Student: The target is flavodoxin from Sharpea, with this sequence: MKSVIAYFSHRGYNCVDGKVKYLEKGNTEIVAHMIACVSHLPLFKIEPESNYPDNFYEYLNITQQELANKAYPQLKGYLHDHYDEIYLGFPNYWGTMPRAVFSFLKELDDNNVVIHPFITHDGGDYGSSLTDIKTLCPHATITEPLSLKCTHIKCQLSAIETWVKKGSHD

The starting minibinder is: MIDDEDEIEQRQEEPQKLFREFNKLYKEVKEFMKKNGFSEEDIEEFDEIFEEFIVKFFGGFIF

Predicted structure:
Amino acid sequence: MKSVIAYFSHRGYNCVDGKVKYLEKGNTEIVAHMIACVSHLPLFKIEPESNYPDNFYEYLNITQQELANKAYPQLKGYLHDHYDEIYLGFPNYWGTMPRAVFSFLKELDDNNVVIHPFITHDGGDYGSSLTDIKTLCPHATITEPLSLKCTHIKCQLSAIETWVKKGSHD
Amino acid sequence: MIDDEDEIEQRQEEPQKLFREFNKLYKEVKEFMKKNGFSEEDIEEFDEIFEEFIVKFFGGFIF
Repeated sequence: MKSVIAYFSHRGYNCVDGKVKYLEKGNTEIVAHMIACVSHLPLFKIEPESNYPDNFYEYLNITQQELANKAYPQLKGYLHDHYDEIYLGFPNYWGTMPRAVFSFLKELDDNNVVIHPFITHDGGDYGSSLTDIKTLCPHATITEPLSLKCTHIKCQLSAIETWVKKGSHD
Repeated sequence: MIDDEDEIEQRQEEPQKLFREFNKLYKEVKEFMKKNGFSEEDIEEFDEIFEEFIVKFFGGFIF
């Protein structure tokens, strides 16, 4: 079995508990590393080739425009090997996943792969992201997601561990 | 829970349309402030107020 933790995370201004806060590490990145600590799986960061603006309002505009235009932003790298299991992490953007995650999934070999979604959010849960993943990866098995509110991440190691063990088939 | 692609697309588009309408209003208010001699400090304060409103209004759809 070949497994990986693939995630998108935004370093910079984020919405946390209804406020704009600068984060040196985004919440999704923190959760991805917690999963890595429990699972000992390798990390793969989903990174757009182009940098997003630091200004929060410009970031909202760019991410909204990407979604409205159904963009597939170019990434710095993609997975080239087949994986049997992918822990897929992202924040909720505009009721779904960031468009960079759409780019990643579009290029993914979805044959015989199990996808374990984990979503960070400030109240929006996972929105339509599971449907969007299935549309992009119709041959993948998509398991019950882990949905984490940004204000509770540091208290969630036990829940993360339980969720990872449920997916791993001990 | 029963979600189909048409219903999901509708839900995704509604917040985006509303954000674009607020964005138009935001730009119009800033133009009004500039034409009426508001300081850069006043305009920056408005930017902060608008940002806070957007975060509270769209919180579950933004992050």

All structures and binding effects here are computed predictions, not measurements.

Quick question: does N to D at position 23 improve predicted binding?

Tutor: Yes, predicted binding goes up. From the binder's first helix, N23 hydrogen-bonds to target Y57 and N61. D23 keeps those bonds and also rests against Y57, perhaps because a carboxylate is a stronger acceptor. This variant becomes the reference, the design to beat.

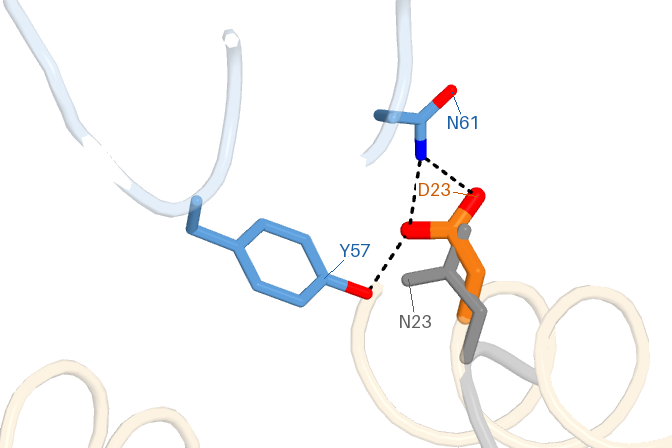
N to D at position 23 beside target Y57 and N61, with the old side chain gray, the new one orange and target residues blue. These views use one predicted model apiece and draw its polar contacts as dashes; the text counts only contacts that most of the models share.

Student: Would F to W at position 19, with F to W at 61, be a step backward?

Tutor: Yes, modelled binding worsens. Binder F19 lies against target Y57, L60, N61, Q64 and W94. W19 retains these and hydrogen-bonds to N61, while binder W61 adds a backbone bond to W94. Binder R20, however, stops leaning on Q64. The larger rings may fit awkwardly, but neither can be blamed alone.

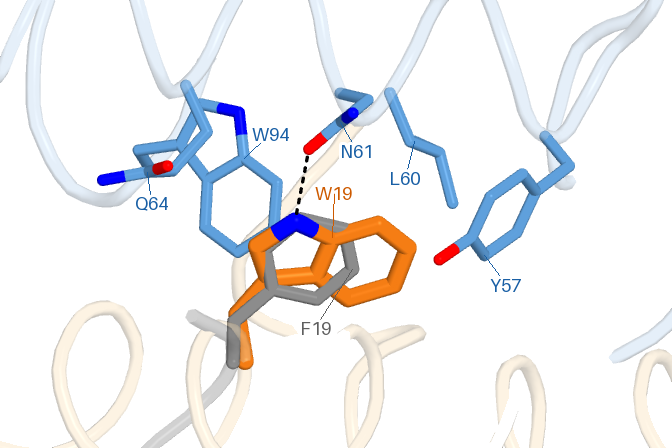
F to W at position 19, with target Y57, L60, N61, Q64 and W94.

Student: Tell me whether E to K at position 40, with F to Y at 61, gains or loses affinity.

Tutor: Neither; predicted affinity is about unchanged. Binder position 40 has no lasting target contact with either charge. Position 61 trades a backbone hydrogen bond with target G95 for one with W94, an interaction that needs no hydroxyl. The reference stays.

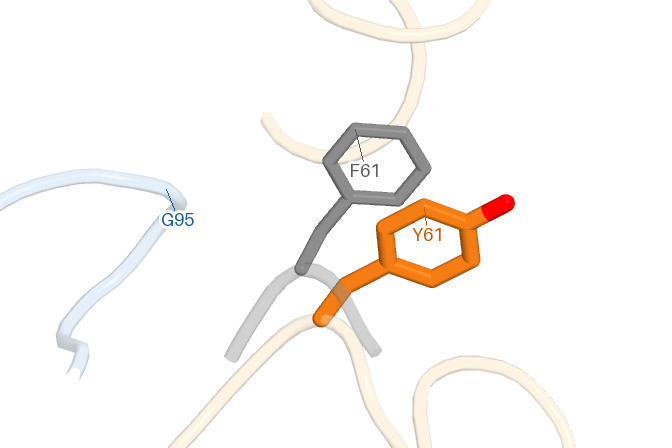
F to Y at position 61, near target G95.

Student: Is E to K at position 51, with F to Y at 63, expected to increase affinity?

Tutor: No, a decrease is expected. Binder E51 touches target V20 and F56 and bonds to the Y57 backbone; K51 only lies against Y57. At the binder's tip, F63 sits against target C15, F56 and L60, whereas Y63 shifts toward V16, H121 and C150 and bonds to the D17 backbone. Binder Y26 and F50 also leave Y57. Lost hydrophobic contact may be the cost, from either mutation or both.

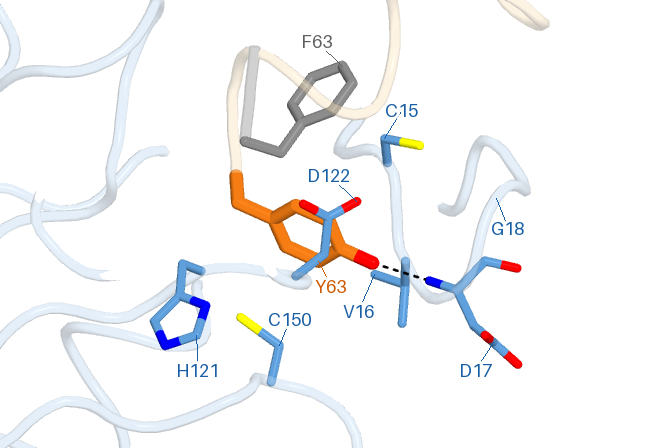
F to Y at position 63, with target C15, V16, D17, G18, H121, D122 and C150.

Student: Is complex formation favoured or disfavoured by Q to N at position 16?

Tutor: Neither, according to the prediction. The shorter amide still hydrogen-bonds to target Q64 but gives up glutamine's snug contact with Q64, L67 and W94, which suggests that contact is dispensable. We keep Q16.

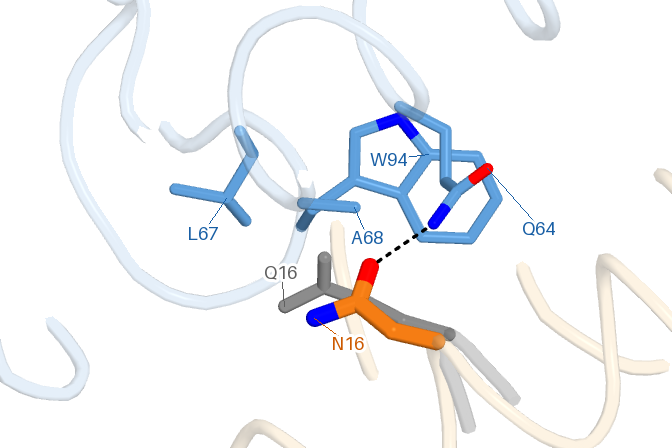
Q to N at position 16, with target Q64, L67, A68 and W94.

Student: Predict the consequence of F to H at position 19, with F to W at 50, for target engagement.

Tutor: Probably weaker engagement. In the reference, both phenylalanines touch target Y57. One becomes more polar and the other bulkier, which might disturb that patch, but the variant cannot be placed reliably on the target, so its contacts are unknown.

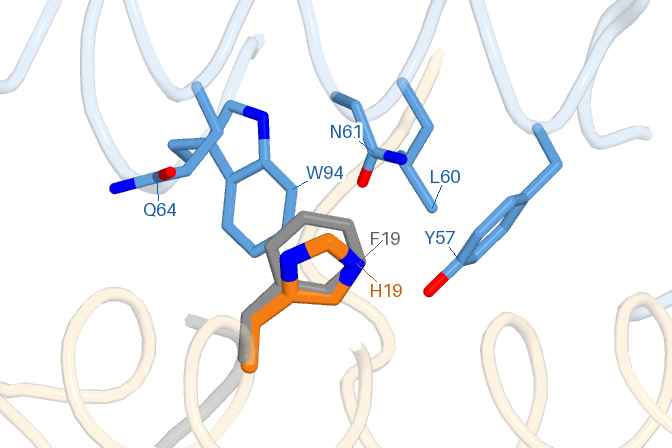
F to H at position 19, with target Y57, L60, N61, Q64 and W94.

Student: Does K to L at position 27, with V to L at 55, make the binder bind better?

Tutor: No, it is predicted to bind worse. Binder K27 only grazes target N61, while V55, in the second helix, nestles against target G18 and F56. The variant's placement is again too uncertain to read, leaving the cause open.

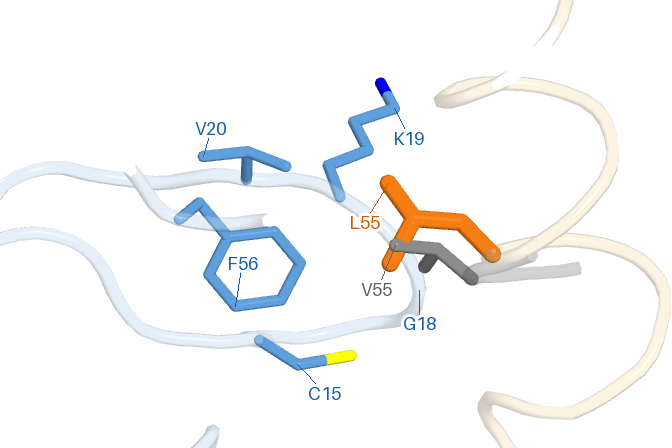
V to L at position 55, with target C15, G18, K19, V20 and F56.

Student: Would I to Y at position 8, with G to K at 60, set the binder back?

Tutor: No, the prediction is a step forward. Binder I8 has no persistent contact, but Y8 reaches target S128 and hydrogen-bonds to the backbone of G127 and S128. Binder K60 skims target G123 and G124, as glycine did, and now also D122, whose negative charge could suit lysine. The credit cannot be divided, and both enter the new reference.

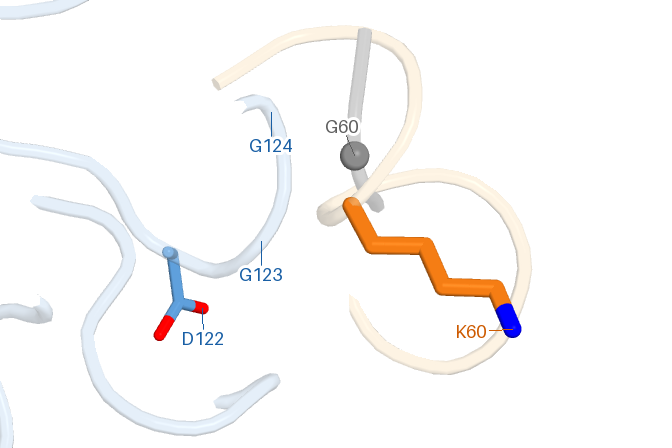
G to K at position 60, beside target D122, G123 and G124.

Student: Does F to Y at position 19 gain or lose affinity?

Tutor: It loses a great deal of predicted affinity. Tyrosine gains a hydrogen bond to target N61 but loses touch with Y57, and binder I62 loses its backbone bond to target W94. Accommodating the hydroxyl may push the ring, and the binder with it, out of position.

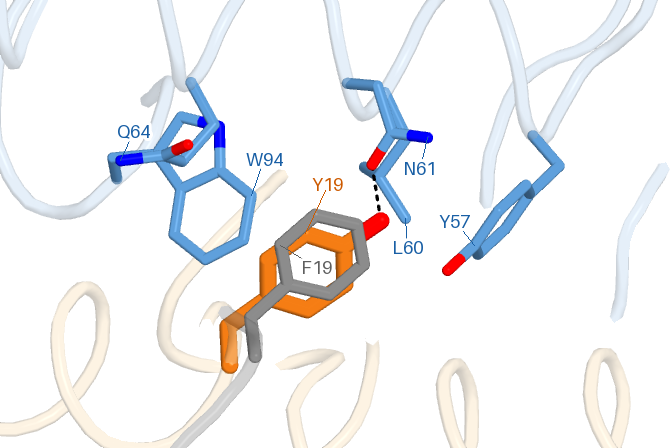
F to Y at position 19, with target Y57, L60, N61, Q64 and W94.

Student: Should we expect higher affinity from G to I at position 59, with I to F at 62?

Tutor: No, a large decrease is expected. Where binder G59 merely brushes target C15, I59 presses against C15, F56 and D122. F62 keeps a backbone bond to target W94 and adds one to G95, but loses isoleucine's side-chain contact with L60 and W94. The first helix also loses hydrogen bonds to target N61 and Q64. Added bulk may unseat the binder, though either mutation could be responsible.

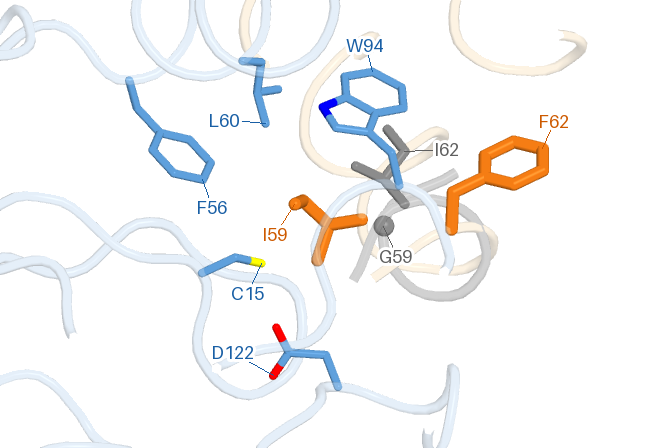
G to I at position 59 and I to F at 62, with target C15, F56, L60, W94 and D122.

Student: Does E to T at position 51 favour or disfavour complex formation?

Tutor: The prediction favours it. Binder E51 lies against target V20 and F56; T51 sits against F56 and Y57. Binder I54 now meets Y57 too, and D47 bonds to target N55, although D23 loses its bond to N61 and I62 leaves L60. A small, uncharged side chain plausibly lets the second helix settle against these aromatic rings. This is the new reference.

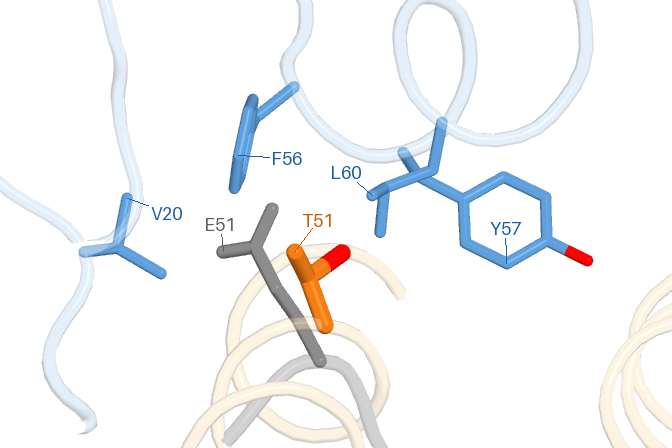
E to T at position 51, with target V20, F56, Y57 and L60.

Student: What do you predict for engagement with P to T at position 15?

Tutor: Probably no change. Proline and threonine both sit at the fringe of target W94. Replacing a proline can steady a helix, but no benefit shows here, so P15 stays.

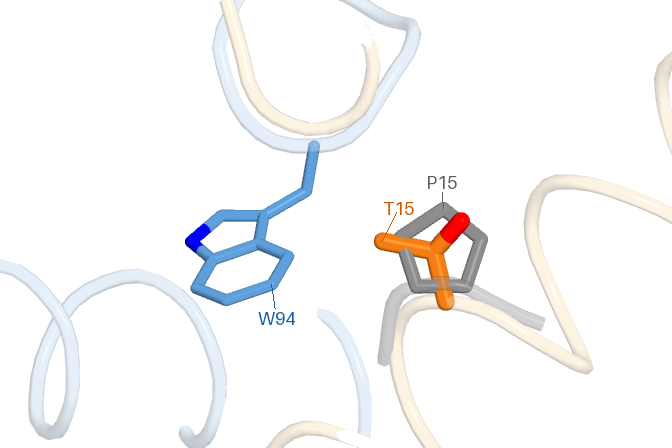
P to T at position 15, near target W94.

Student: Does P to Y at position 15 improve binding?

Tutor: No, computed binding is worse. Tyrosine finds no stable partner, while binder R20 no longer rests on target Q64, nor I54 on Y57. Since threonine is tolerated, the ring's size may be the trouble, though the contacts don't show how.

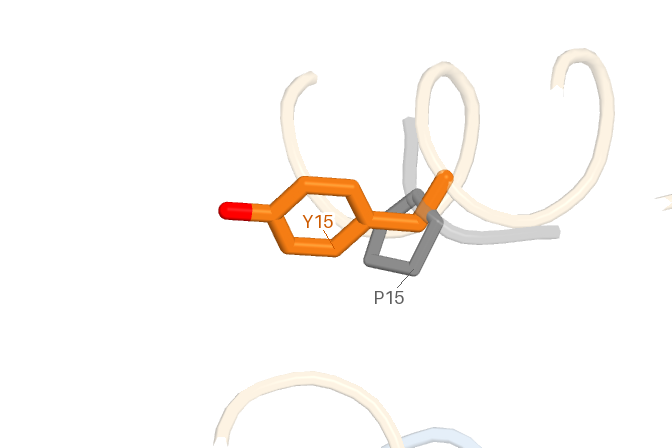
P to Y at position 15, with no target residue close enough to draw.

Student: Would E to K at position 41, with T to E at 51, be a step backward?

Tutor: Yes, predicted binding worsens. Binder position 41 stays clear of the target. E51 regains target V20 and a bond to the Y57 backbone but no longer lies snugly against Y57, and binder R20 loses its hydrogen bonds to target N61 and Q64. This fits the earlier preference for threonine, although K41 may contribute.

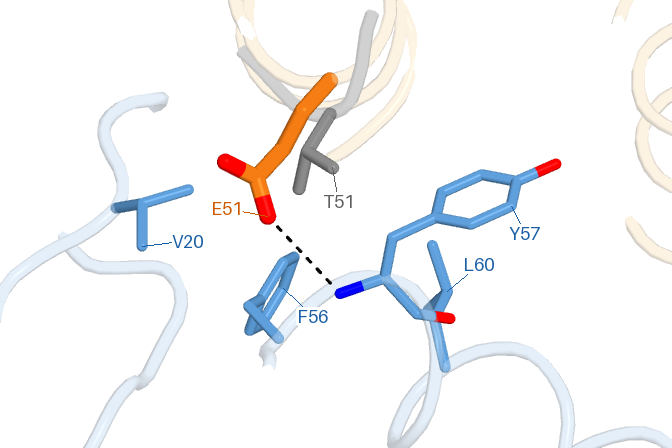
T to E at position 51, with target V20, F56, Y57 and L60.

Student: Tell me whether V to I at position 55 gains or loses affinity.

Tutor: Neither; modelled affinity holds about level. Isoleucine keeps valine's contacts with target C15, G18, K19, V20 and F56 and reaches L60, while binder T51 slips off Y57. There seems to be room for another methyl group but no reward, so V55 stays.

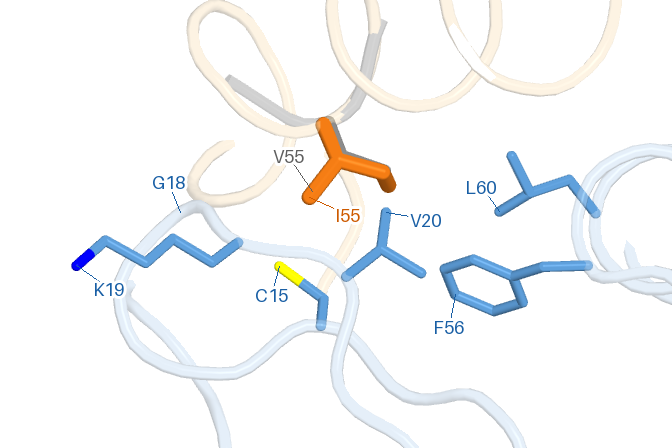
V to I at position 55, with target C15, G18, K19, V20, F56 and L60.

Student: Is R to I at position 11 expected to increase affinity?

Tutor: No change is expected. Neither side chain holds a contact with the target, which probably explains why removing the charge matters little. We keep R11.

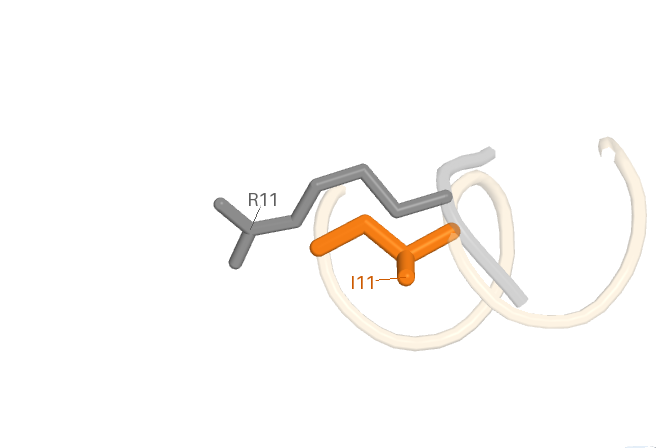
R to I at position 11, with no target residue close enough to draw.

Student: Is complex formation favoured or disfavoured by F to T at position 19?

Tutor: Neither, in the prediction. Threonine gives up target Y57, L60 and N61, but still touches W94 and Q64 and hydrogen-bonds to Q64. Binder Q16 loses those same partners, while Y8 meets target L67 and binder E5 forms a salt bridge with target K70. The new contacts may compensate, so a ring at 19 is apparently not essential. The reference keeps F19.

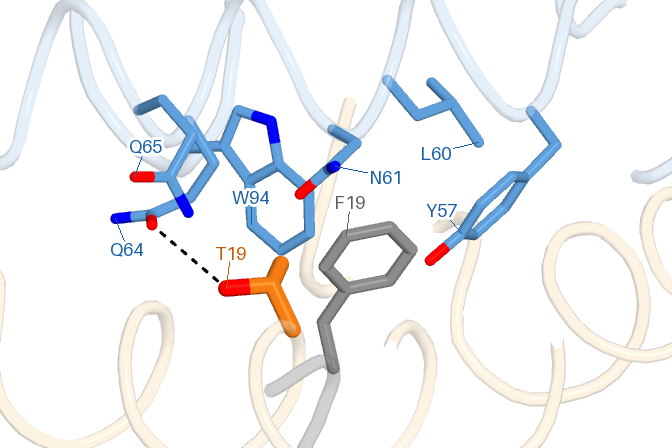
F to T at position 19, with target Y57, L60, N61, Q64, Q65 and W94.

Student: Predict the consequence of Q to M at position 16, with F to Y at 63.

Tutor: Probably weaker engagement. Methionine extends to target L67 and A68 but cannot make glutamine's hydrogen bond to Q64, and binder R20 no longer leans on Q64. Y63 keeps phenylalanine's contacts and adds a backbone bond to target G124. The lost amide or the added hydroxyl could be at fault; both Y63 variants fare worse, but neither isolates it.

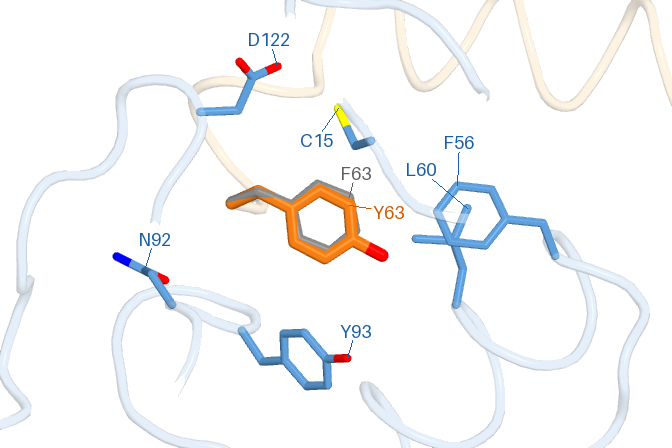
F to Y at position 63, with target C15, F56, L60, N92, Y93 and D122.

Student: Which design is best overall?

Tutor: The one carrying Y8, D23, T51 and K60. It is predicted to bind far better than the start, with a confidently modelled interface: MIDDEDEYEQRQEEPQKLFREFDKLYKEVKEFMKKNGFSEEDIEEFDEIFTEFIVKFFGKFIF

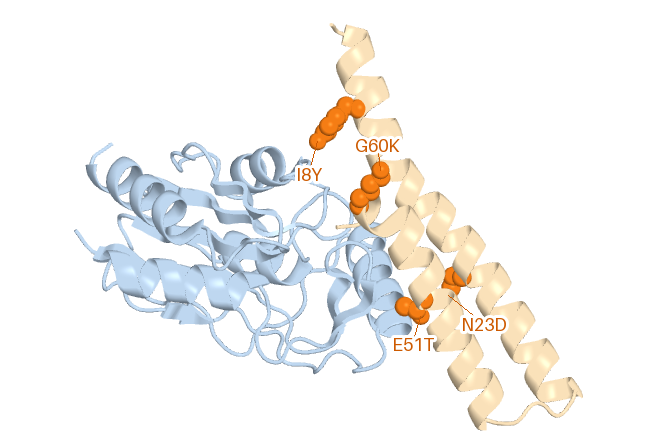
The whole final complex, with the target pale blue, the binder pale orange and side chains that differ from the start as orange spheres.

Student: What does this target want from a binder?

Tutor: The predictions favour hydrophobic cover for target F56, Y57, L60 and W94. Binder F19 spans Y57, L60 and W94, while Y26, F50 and I54 gather around Y57. Small, uncharged T51 suits F56 and Y57, and valine or isoleucine at 55 fits by C15, V20 and F56. At the tip, I62 and F63 combine hydrophobic contact with backbone bonds to target W94 and D122.

Around this core, they favour hydrogen-bonding side chains: D23 for target Y57, R20 for N61 and Q64, an amide at 16 for Q64, and D47 for N55. Y8 and K60 help as a pair, though neither has a firm contact in the final model.

They argue against tyrosine at 15 and especially at 19, although threonine is tolerated at both. From paired mutations, they more tentatively discourage W or H at 19, a charge at 51, extra bulk at 59 and 62, and tyrosine at 63. An added hydrogen bond is no guarantee of better predicted binding when surrounding contacts are lost.